Biochemist: The target is CpcE, a subunit of the cyanobacterial phycocyanin alpha subunit phycocyanobilin lyase: MLPQQLTWEQAIARLQGDDLQDRYYAAWYLGTVRDPRGVEPLLLALQDERDRTALGGYPLRRNAAKALGQIGDARAVPGLIEALTCTDFHVREEAAYALAQLGDKRAVDPLLALLQSREQEQPWEALIEALGQLQATEAEAAIRPFLNHPSERVRSAAAWVLYRFTQAEELTQILVALLAHSNSSLRQAALFDLAESGWVAGAPLLATADVALNLRINALKRLFDVALQLGWVPLAQVTAVILPQLEKLF

The starting binder is a nanobody, numbered sequentially rather than by an antibody scheme: EVQLVESGGGVVQPGRSLRLSCAASGFSLSDYIMHWVRQAPGKGLEWIGNINEGGTTIYNPSLKSLVTISRDDSTNTLYLQMNSLRAEDTAIYYCAREQRRRGLFTTISYYWGKGTLVTVSS

Predicted complex (target, then binder):
């Protein structure tokens, strides 16, 4: 039996209480239901470091950043920008993703500054992807060196983001190579990065990739949505290329 | 290829304990946030808890005294220990890998296992 559903007042009260597990659950719940009344209490939780773990993490801050991204209310932008300075790598990572979800260009300069920082290991993949989702074309020069980063996931993020900025076809070849990688997690990441790139011509590669069927279907649907968002290719052509690929998977 | 296969379900008497397993392949459990979720017959999904990359666990408060999530990185297996089982714990239990979001700005997506049925019956 499921526990009784919380009212928004009950969820906020639990978030503001003294029991850490109640606070973690409430942050998750408010994000899941996307209730904008949770934004101000979540912004307080986003700054609350009393739950520091033995490994130096801040699970409440992480949950709050994620929830604020799910809610999608621009009131959260300044607090999420501040969270980019948290000592917990995963809080910075979630803040970057949340800022991308909010789509507010106020995040561009702080994200770019963090990408250019040399002071510590940063969530490079999240920063690059956030700048891409924000359409921060001024970040192209800062992102380009990451095409040579030792992490395949970071190279893949740089490739799809730079492809969105420049439409340079050679960038798709980095993604195509990763789609054939022996590691299935990298193939899966490359599948969705190809979808995020908006490279409509890649649809047959998404359809035939060595990745689970449901993920191939979802990636083709996402490529369709991204192509519509970008508007580079006429709708008739997007449909003519992608729809047959979806149909042959049924 | 990514696969999540739950096991350990079955019929169990009230008051007993049960440990469910989730065998992961195609990725390392320590690289992702992993969740346990259940769905009782005719009900919506209920989040049980998760374990993050560093091994920190977070639980649904209504279940935290009854469950423990752990993982064994050497066998790439996620576990759900459930104690003092009650009839209301009857559900299909799923493990799920939290996916990175791509293009769905308001939705966190998951890779789901096939589920394992737990029936608590006297």
């Amino acid at each position: 039996m499921l526990p009784q559903q919380l009212t928004w007042e009950q969820a906020i009260a639990r978030l503001q209480g003294d029991d850490l597990q109640d606070r973690y659950y409430a942050a998750w719940y408010l994000g899941t239901v996307r209730d904008p009344r949770g934004v101000e209490p979540l912004l307080l939780a986003l700054q609350d470091e009393r739950d520091r773990t033995a490994l130096g993490g801040y699970p409440l801050r992480r949950n709050a950043a994620k929830a604020l991204g799910q809610i999608g209310d621009a009131r959260a932008v300044p607090g999420l920008i501040e969270a980019l300075t948290c000592t917990d790598f995963h809080v910075r990572e979630e803040a970057a993703y949340a800022l991308a979800q909010l789509g507010d260009k106020r995040a561009v300069d702080p994200l770019l500054a963090l990408l250019q920082s040399r002071e510590q290991e940063q969530p490079w993949e999240a920063l690059i992807e956030a700048l891409g989702q924000l359409q921060a074309t001024e970040a192209e020069a800062a992102i380009r060196p990451f095409l040579n980063h030792p992490s395949e996931r970071v190279r893949s993020a740089a490739a799809w983001v730079l492809y969105r900025f420049t439409q340079a076809e050679e960038l798709t070849q980095i993604l195509v190579a990763l789609l054939a990688h022996s590691n299935s997690s990298l193939r899966q990441a490359a599948l969705f990065d190809l979808a995020e790139s908006g490279w409509v011509a890649g649809a047959p590669l998404l359809a035939t990739a060595d990745v689970a069927l449901n993920l191939r279907i979802n990636a083709l649907k996402r490529l369709f949505d991204v192509a519509l968002q970008l508007g580079w290719v006429p709708l008739a052509q997007v449909t003519a290329v992608i729809l047959p690929q979806l149909e042959k998977l049924f | 290829e990514v696969q999540l296969v739950e096991s350990g379900g079955g019929v169990v008497q009230p008051g007993r304990s049960l440990r469910l397993s989730c065998a992961a392949s195609g990725f390392s459990l320590s690289d992702y946030i992993m969740h346990w979720v259940r769905q009782a017959p005719g009900k919506g999904l209920e989040w049980i808890g998760n374990i993050n990359e560093g091994g920190t666990t977070i639980y649904n408060p209504s279940l935290k005294s009854l469950v423990t999530i752990s993982r064994d990185d050497s066998t790439n297996t996620l576990y759900l220990q459930m104690n003092s089982l009650r009839a209301e714990d009857t559900a299909i239990y799923y493990c799920a890998r939290e996916q990175r979001r791509r293009g769905l700005f308001t939705t966190i997506s998951y890779y789901w296992g096939k589920g394992t049925l737990v029936t608590v019956s006297s």

What does the site look like?

Structural biologist: It is mostly helical. The target offers aromatic side chains such as Tyr24, Tyr25 and Trp160, basic ones such as Arg62, Lys66 and Arg153, and acidic ones including Glu125, Glu129 and Asp193. Every structure and effect we discuss is predicted, not measured.

Biochemist: With the starting nanobody as the reference, is the CDR2 mutant Glu53Asp + Ile58Arg a stronger binder or a weaker one?

Structural biologist: A weaker one, by prediction. Neither nanobody can be placed reliably on the target, so contacts cannot explain it. The reference changes only when a mutant improves on it.

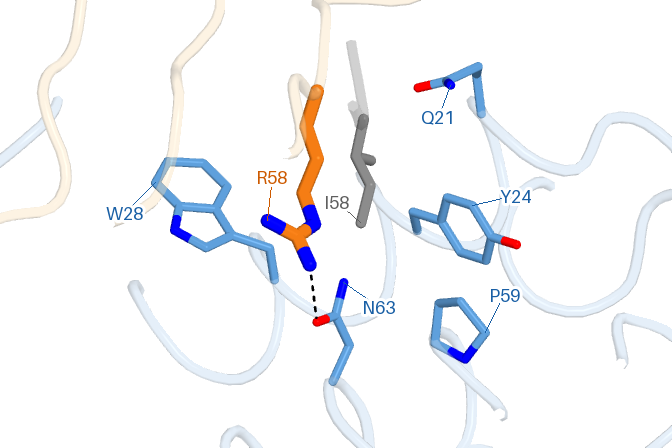
Ile58Arg is shown with the old side chain in gray, the new one in orange, and target residues Gln21, Tyr24, Trp28, Pro59 and Asn63 in blue. The close-ups each come from a single predicted structure, whose polar contacts are dashed; the text goes by what most predictions agree on, which may be fewer bonds.

Biochemist: Would Glu53Arg + Arg101Gly bind less well than the reference?

Structural biologist: Yes, it is predicted to. It reverses a charge in CDR2 and removes one from CDR3, but its placement remains uncertain, and neither edit can be blamed separately.

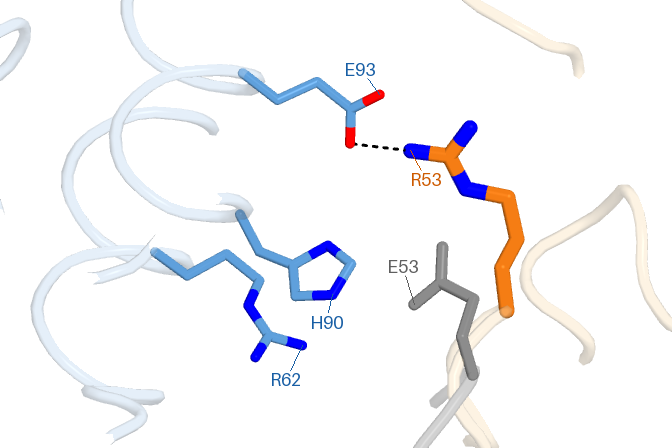
Glu53Arg is shown with target Arg62, His90 and Glu93.

Biochemist: Is Asn52Asp, in CDR2, likely to reinforce the interaction?

Structural biologist: Yes, the predicted gain is large. The nanobody now takes a well-defined position, with its Asp52 forming a salt bridge to target Arg62. Aspartate is about the size of asparagine, so the added negative charge probably makes the difference. This becomes the reference.

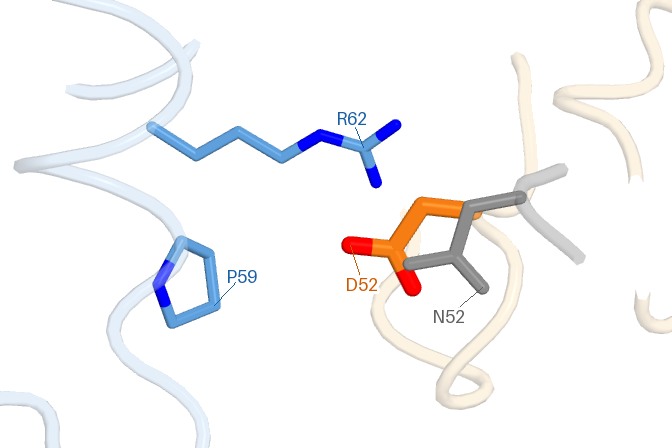
Asn52Asp is shown with target Pro59 and Arg62.

Biochemist: Does Glu98Arg, in CDR3, strengthen binding?

Structural biologist: No, predicted binding gets much weaker. Binder Glu98 makes a salt bridge with target Lys66, whereas the mutant has no dependable binding position. Arginine presumably turns that attraction into repulsion.

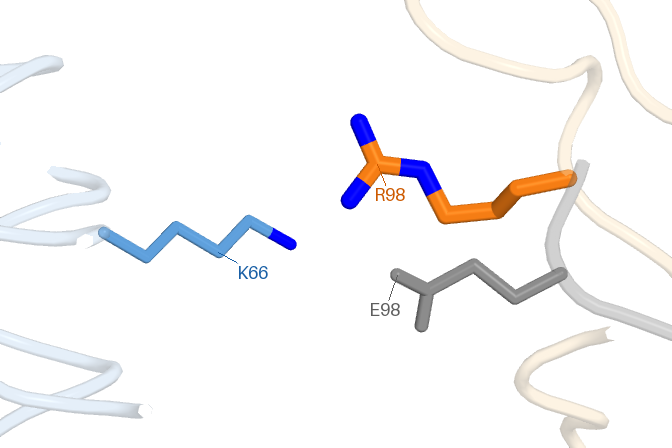
Glu98Arg is shown with target Lys66.

Biochemist: Which describes Leu104Gly, also in CDR3: stronger than the reference, or weaker?

Structural biologist: Stronger, as modelled, and it is carried forward. Binder Leu104 rests against target Ala100, while glycine only grazes target Glu196 and Arg222. Binder Ile108 now meets target Lys66, although binder Asp52 loses its salt bridge. A smaller, more flexible residue may let the loop settle better.

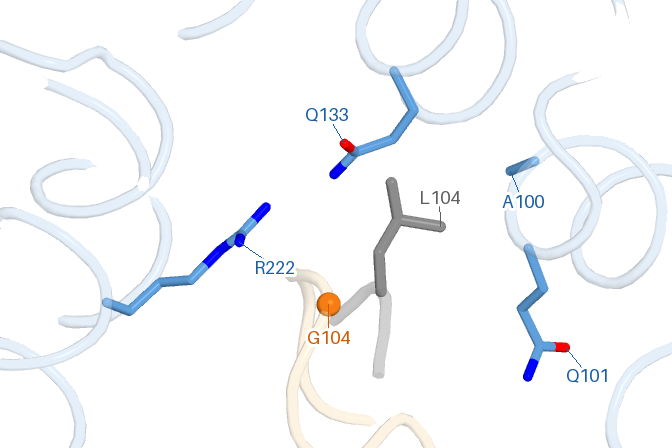
Leu104Gly is shown with target Ala100, Gln101, Gln133 and Arg222.

Biochemist: Would Ile108Asn bind less well than this new reference?

Structural biologist: Yes, that is the prediction. This CDR3 position gives up target Lys66 and finds no lasting partner. The nanobody shifts, and its Ile33 leaves target Arg62. New polar links from binder Asp52, Arg97 and Arg100 apparently cannot replace the lost nonpolar packing.

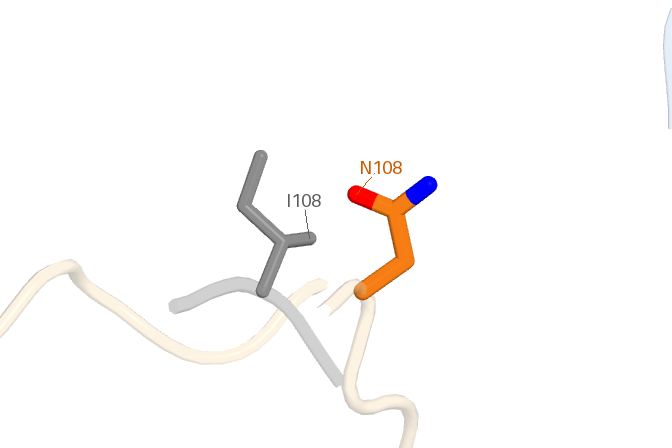
Ile108Asn is shown with the old binder superposed on the new pose and no target residue near enough to draw.

Biochemist: Is the interaction likely to be reinforced by Arg101Ile?

Structural biologist: No, it is expected to stay much as it is. Binder Arg101 lies against target Phe192, while isoleucine just brushes target Gln188. Binder Asp52 regains its bridge to target Arg62, perhaps offsetting that loss. The reference keeps arginine.

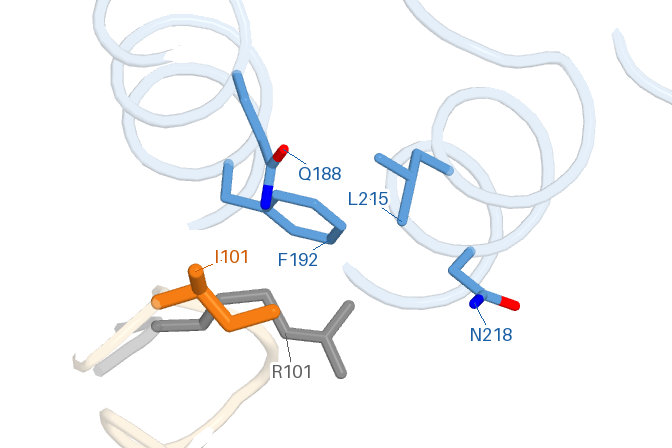
Arg101Ile is shown with target Gln188, Phe192, Leu215 and Asn218.

Biochemist: Does Glu53Tyr + Gly103Arg strengthen binding?

Structural biologist: Yes, predicted binding improves, and both edits join the reference. In CDR2, tyrosine gives up glutamate's salt bridge with target Arg62 but lies against it, still touching target His90. In CDR3, where glycine only skims the surface, arginine forms salt bridges with target Glu125, Glu129 and Asp193 and fits against Ala157, Trp160 and Glu196.

The nanobody shifts too: its Arg101 pairs with target Glu94, while its Ile33 and Trp47 leave target Arg62 and Trp28, respectively. A positive charge among those acids plausibly helps, but the edits arrive together, so neither gets sole credit.

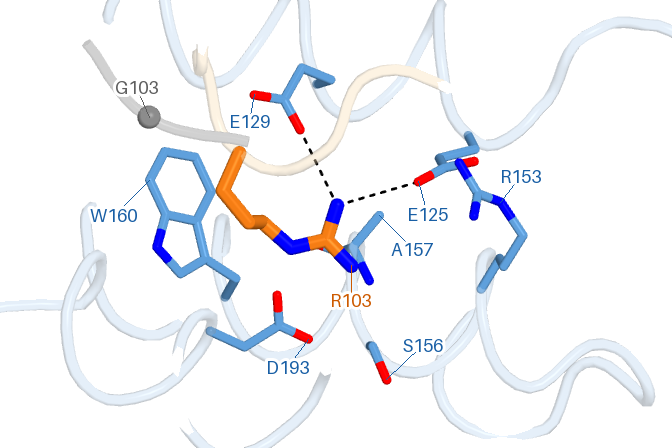
Gly103Arg is shown with target Glu125, Glu129, Ala157, Trp160 and Asp193, the old binder superposed on the new pose.

Biochemist: Is Tyr53Pro a stronger binder than that reference, or a weaker one?

Structural biologist: A far weaker one, in the prediction. Proline keeps no consistent hold on target Arg62 or His90, despite a new bridge elsewhere from binder Arg100 to target Glu125. Losing the broad aromatic ring probably matters, and proline may also constrain CDR2 awkwardly.

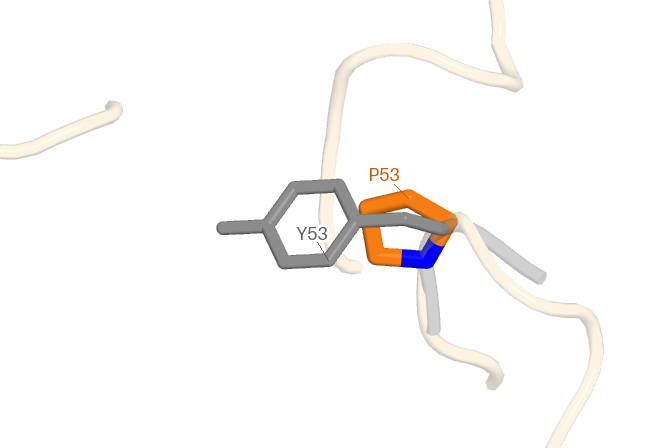
Tyr53Pro is shown with the old binder superposed on the new pose and no target residue within drawing range.

Biochemist: Would Thr56Ile + Arg103Lys bind less well?

Structural biologist: Yes, far less well, as computed. In CDR2, isoleucine keeps threonine's contacts with target Tyr24 and Pro59 and adds target Thr53. The lysine, however, leaves the acidic cluster for target Phe192. The nanobody moves, and its Arg101 loses target Glu94 and Tyr97. Lost charge pairing is a plausible cause, though this mutant cannot separate the edits.

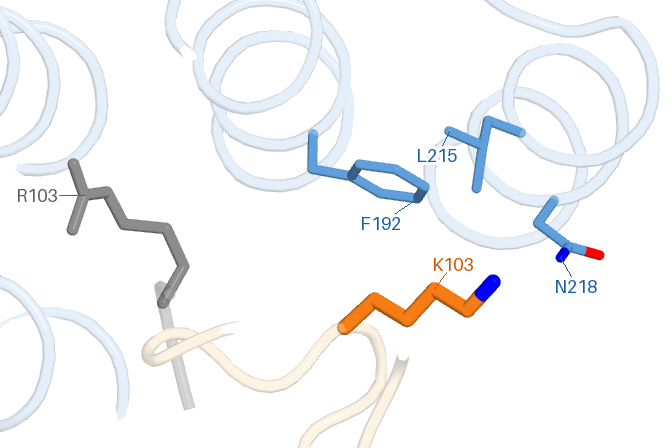
Arg103Lys is shown with target Phe192, Leu215 and Asn218, the old binder superposed on the new pose.

Biochemist: Is Ile58Val likely to reinforce the interaction?

Structural biologist: No, predicted binding is about the same. Both side chains sit against target Tyr24 and Tyr25, so the smaller hydrophobic residue seems sufficient. The reference retains isoleucine.

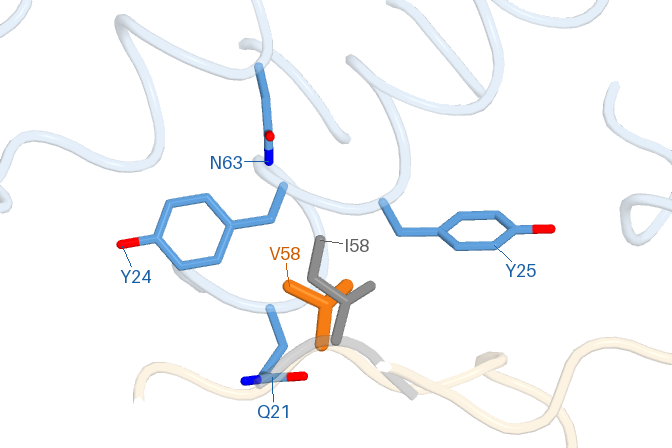
Ile58Val is shown with target Gln21, Tyr24, Tyr25 and Asn63.

Biochemist: Does Ile58Asn strengthen binding?

Structural biologist: No, modelled binding weakens. Asparagine keeps target Tyr24 but loses Tyr25. Since valine is tolerated, the likely problem is polarity: an amide is costly to bury against aromatic rings.

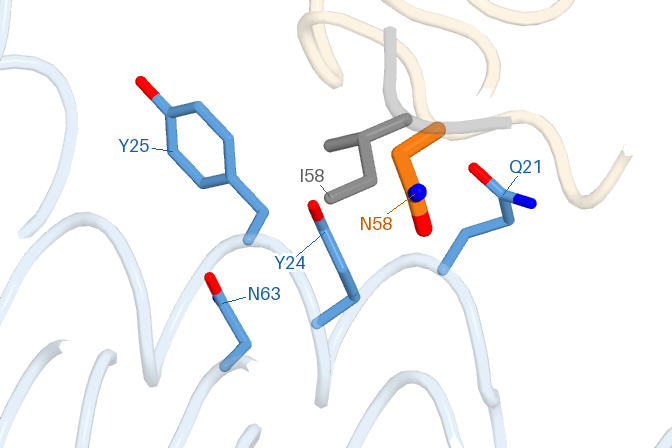
Ile58Asn is shown with target Gln21, Tyr24, Tyr25 and Asn63.

Biochemist: Which fits Tyr53Leu + Arg102Asp: a stronger binder or a weaker one?

Structural biologist: A much weaker one is predicted. Leucine keeps target His90 but loses Arg62. In CDR3, aspartate forfeits arginine's salt bridges to target Glu152 and Asp193 and touches Phe192 instead, as the nanobody shifts. Charge repulsion and reduced packing could both contribute.

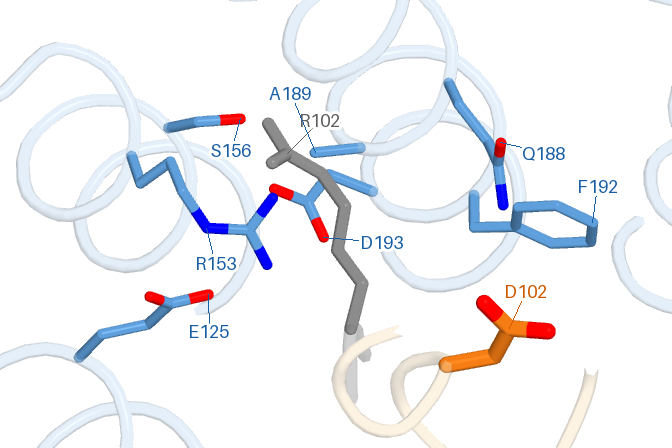
Arg102Asp is shown with target Glu125, Arg153, Ala189, Phe192 and Asp193.

Biochemist: Would Thr57Leu + Arg100Tyr bind less well than the reference?

Structural biologist: Yes, it is expected to. In CDR2, position 57 keeps its backbone hydrogen bond to target Gln21. In CDR3, tyrosine replaces a like-charge encounter with target Arg153 by a hydrogen bond, which looks favorable. But binder Arg101 loses its backbone bond to that arginine, and binder Arg102 fits less closely against target Asp193. Those losses may outweigh the gain, with neither edit singled out.

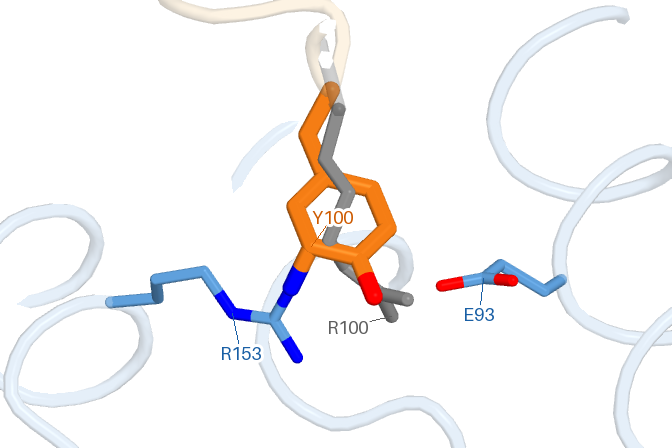
Arg100Tyr is shown with target Glu93 and Arg153.

Biochemist: Is the interaction likely to be reinforced by Arg102Tyr?

Structural biologist: No, the prediction is that it is undermined. Tyrosine leans on target Glu125 but cannot reproduce the salt bridges to Glu152 and Asp193. Binder Arg100 and Arg101 lose contacts too. Positive charge here probably helps hold CDR3 in place.

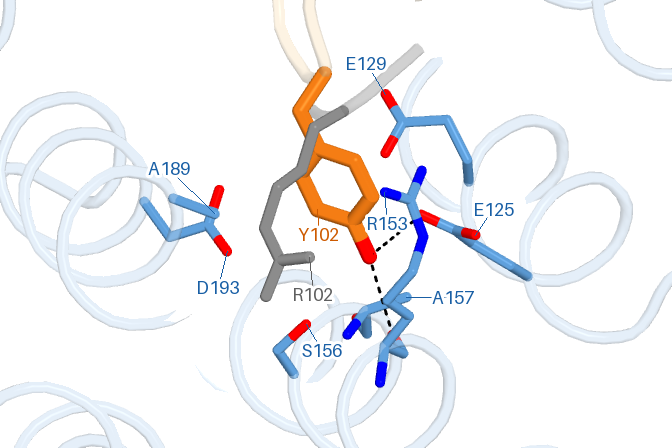
Arg102Tyr is shown with target Glu125, Glu129, Arg153, Ala189 and Asp193.

Biochemist: Does Arg101His strengthen binding?

Structural biologist: No, computed binding stays about the same, so the reference stands. Histidine maintains none of arginine's contacts with target Glu94, Tyr97 or Arg153. However, binder Arg100 leaves target Arg153 and takes over Glu94 and Tyr97, which may compensate.

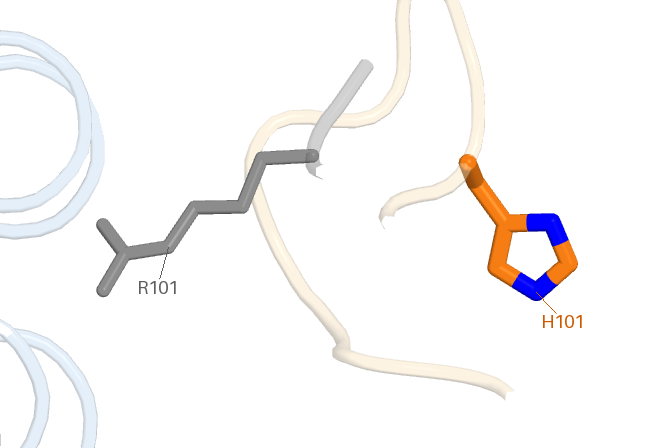
Arg101His is shown with the old binder superposed on the new pose and no target residue close enough to appear.

Biochemist: Is Arg103Lys alone a stronger binder than the reference, or a weaker one?

Structural biologist: A weaker one, by prediction. Lysine still bridges to target Glu129 and Asp193 but loses Glu125, Ala157 and Trp160, and binder Arg102 loses its bridge to target Glu152. Charge alone seems insufficient: arginine's broad, flat guanidinium group can span acids that lysine's compact tip may not reach together.

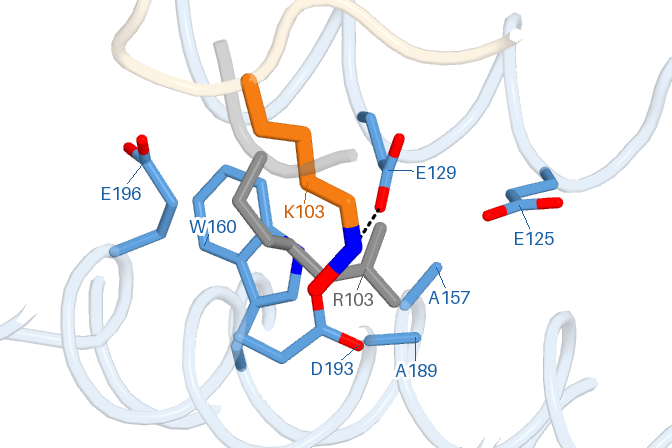
Arg103Lys is shown with target Glu125, Glu129, Ala157, Trp160, Asp193 and Glu196.

Biochemist: Which design ranks highest overall?

Structural biologist: Asn52Asp + Glu53Tyr + Gly103Arg + Leu104Gly, which has a confidently modelled interface and is predicted to bind far better than the start: EVQLVESGGGVVQPGRSLRLSCAASGFSLSDYIMHWVRQAPGKGLEWIGNIDYGGTTIYNPSLKSLVTISRDDSTNTLYLQMNSLRAEDTAIYYCAREQRRRRGFTTISYYWGKGTLVTVSS

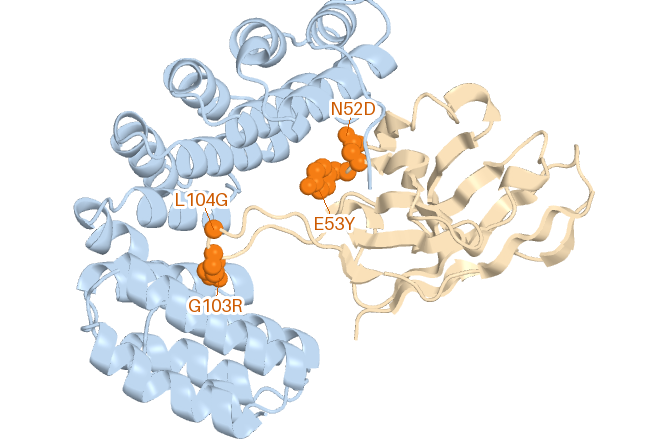
The whole complex is shown with the target in pale blue, the binder in pale orange and side chains that differ from the start as orange spheres.

Biochemist: So what does this target want from a binder?

Structural biologist: The predictions favor charges matched patch by patch. Binder Asp52 and Glu98 answer target Arg62 and Lys66. Binder Arg102 and Arg103 engage the target's Glu125, Glu129, Glu152 and Asp193, with arginine preferred to lysine at 103.

They also favor a binder with tyrosine at 53 against target Arg62 and His90, isoleucine or valine at 58 against target Tyr24 and Tyr25, glycine over leucine at 104, and isoleucine over asparagine at 108. Binder position 101 is more forgiving. Framework contacts, such as binder Lys64 with target Asp19 and Asp22, are present but untested.

In the binder, the predictions argue against reversing the charge at 98, removing it at 102, placing proline at 53, or putting a polar amide where a hydrophobic side chain meets the target.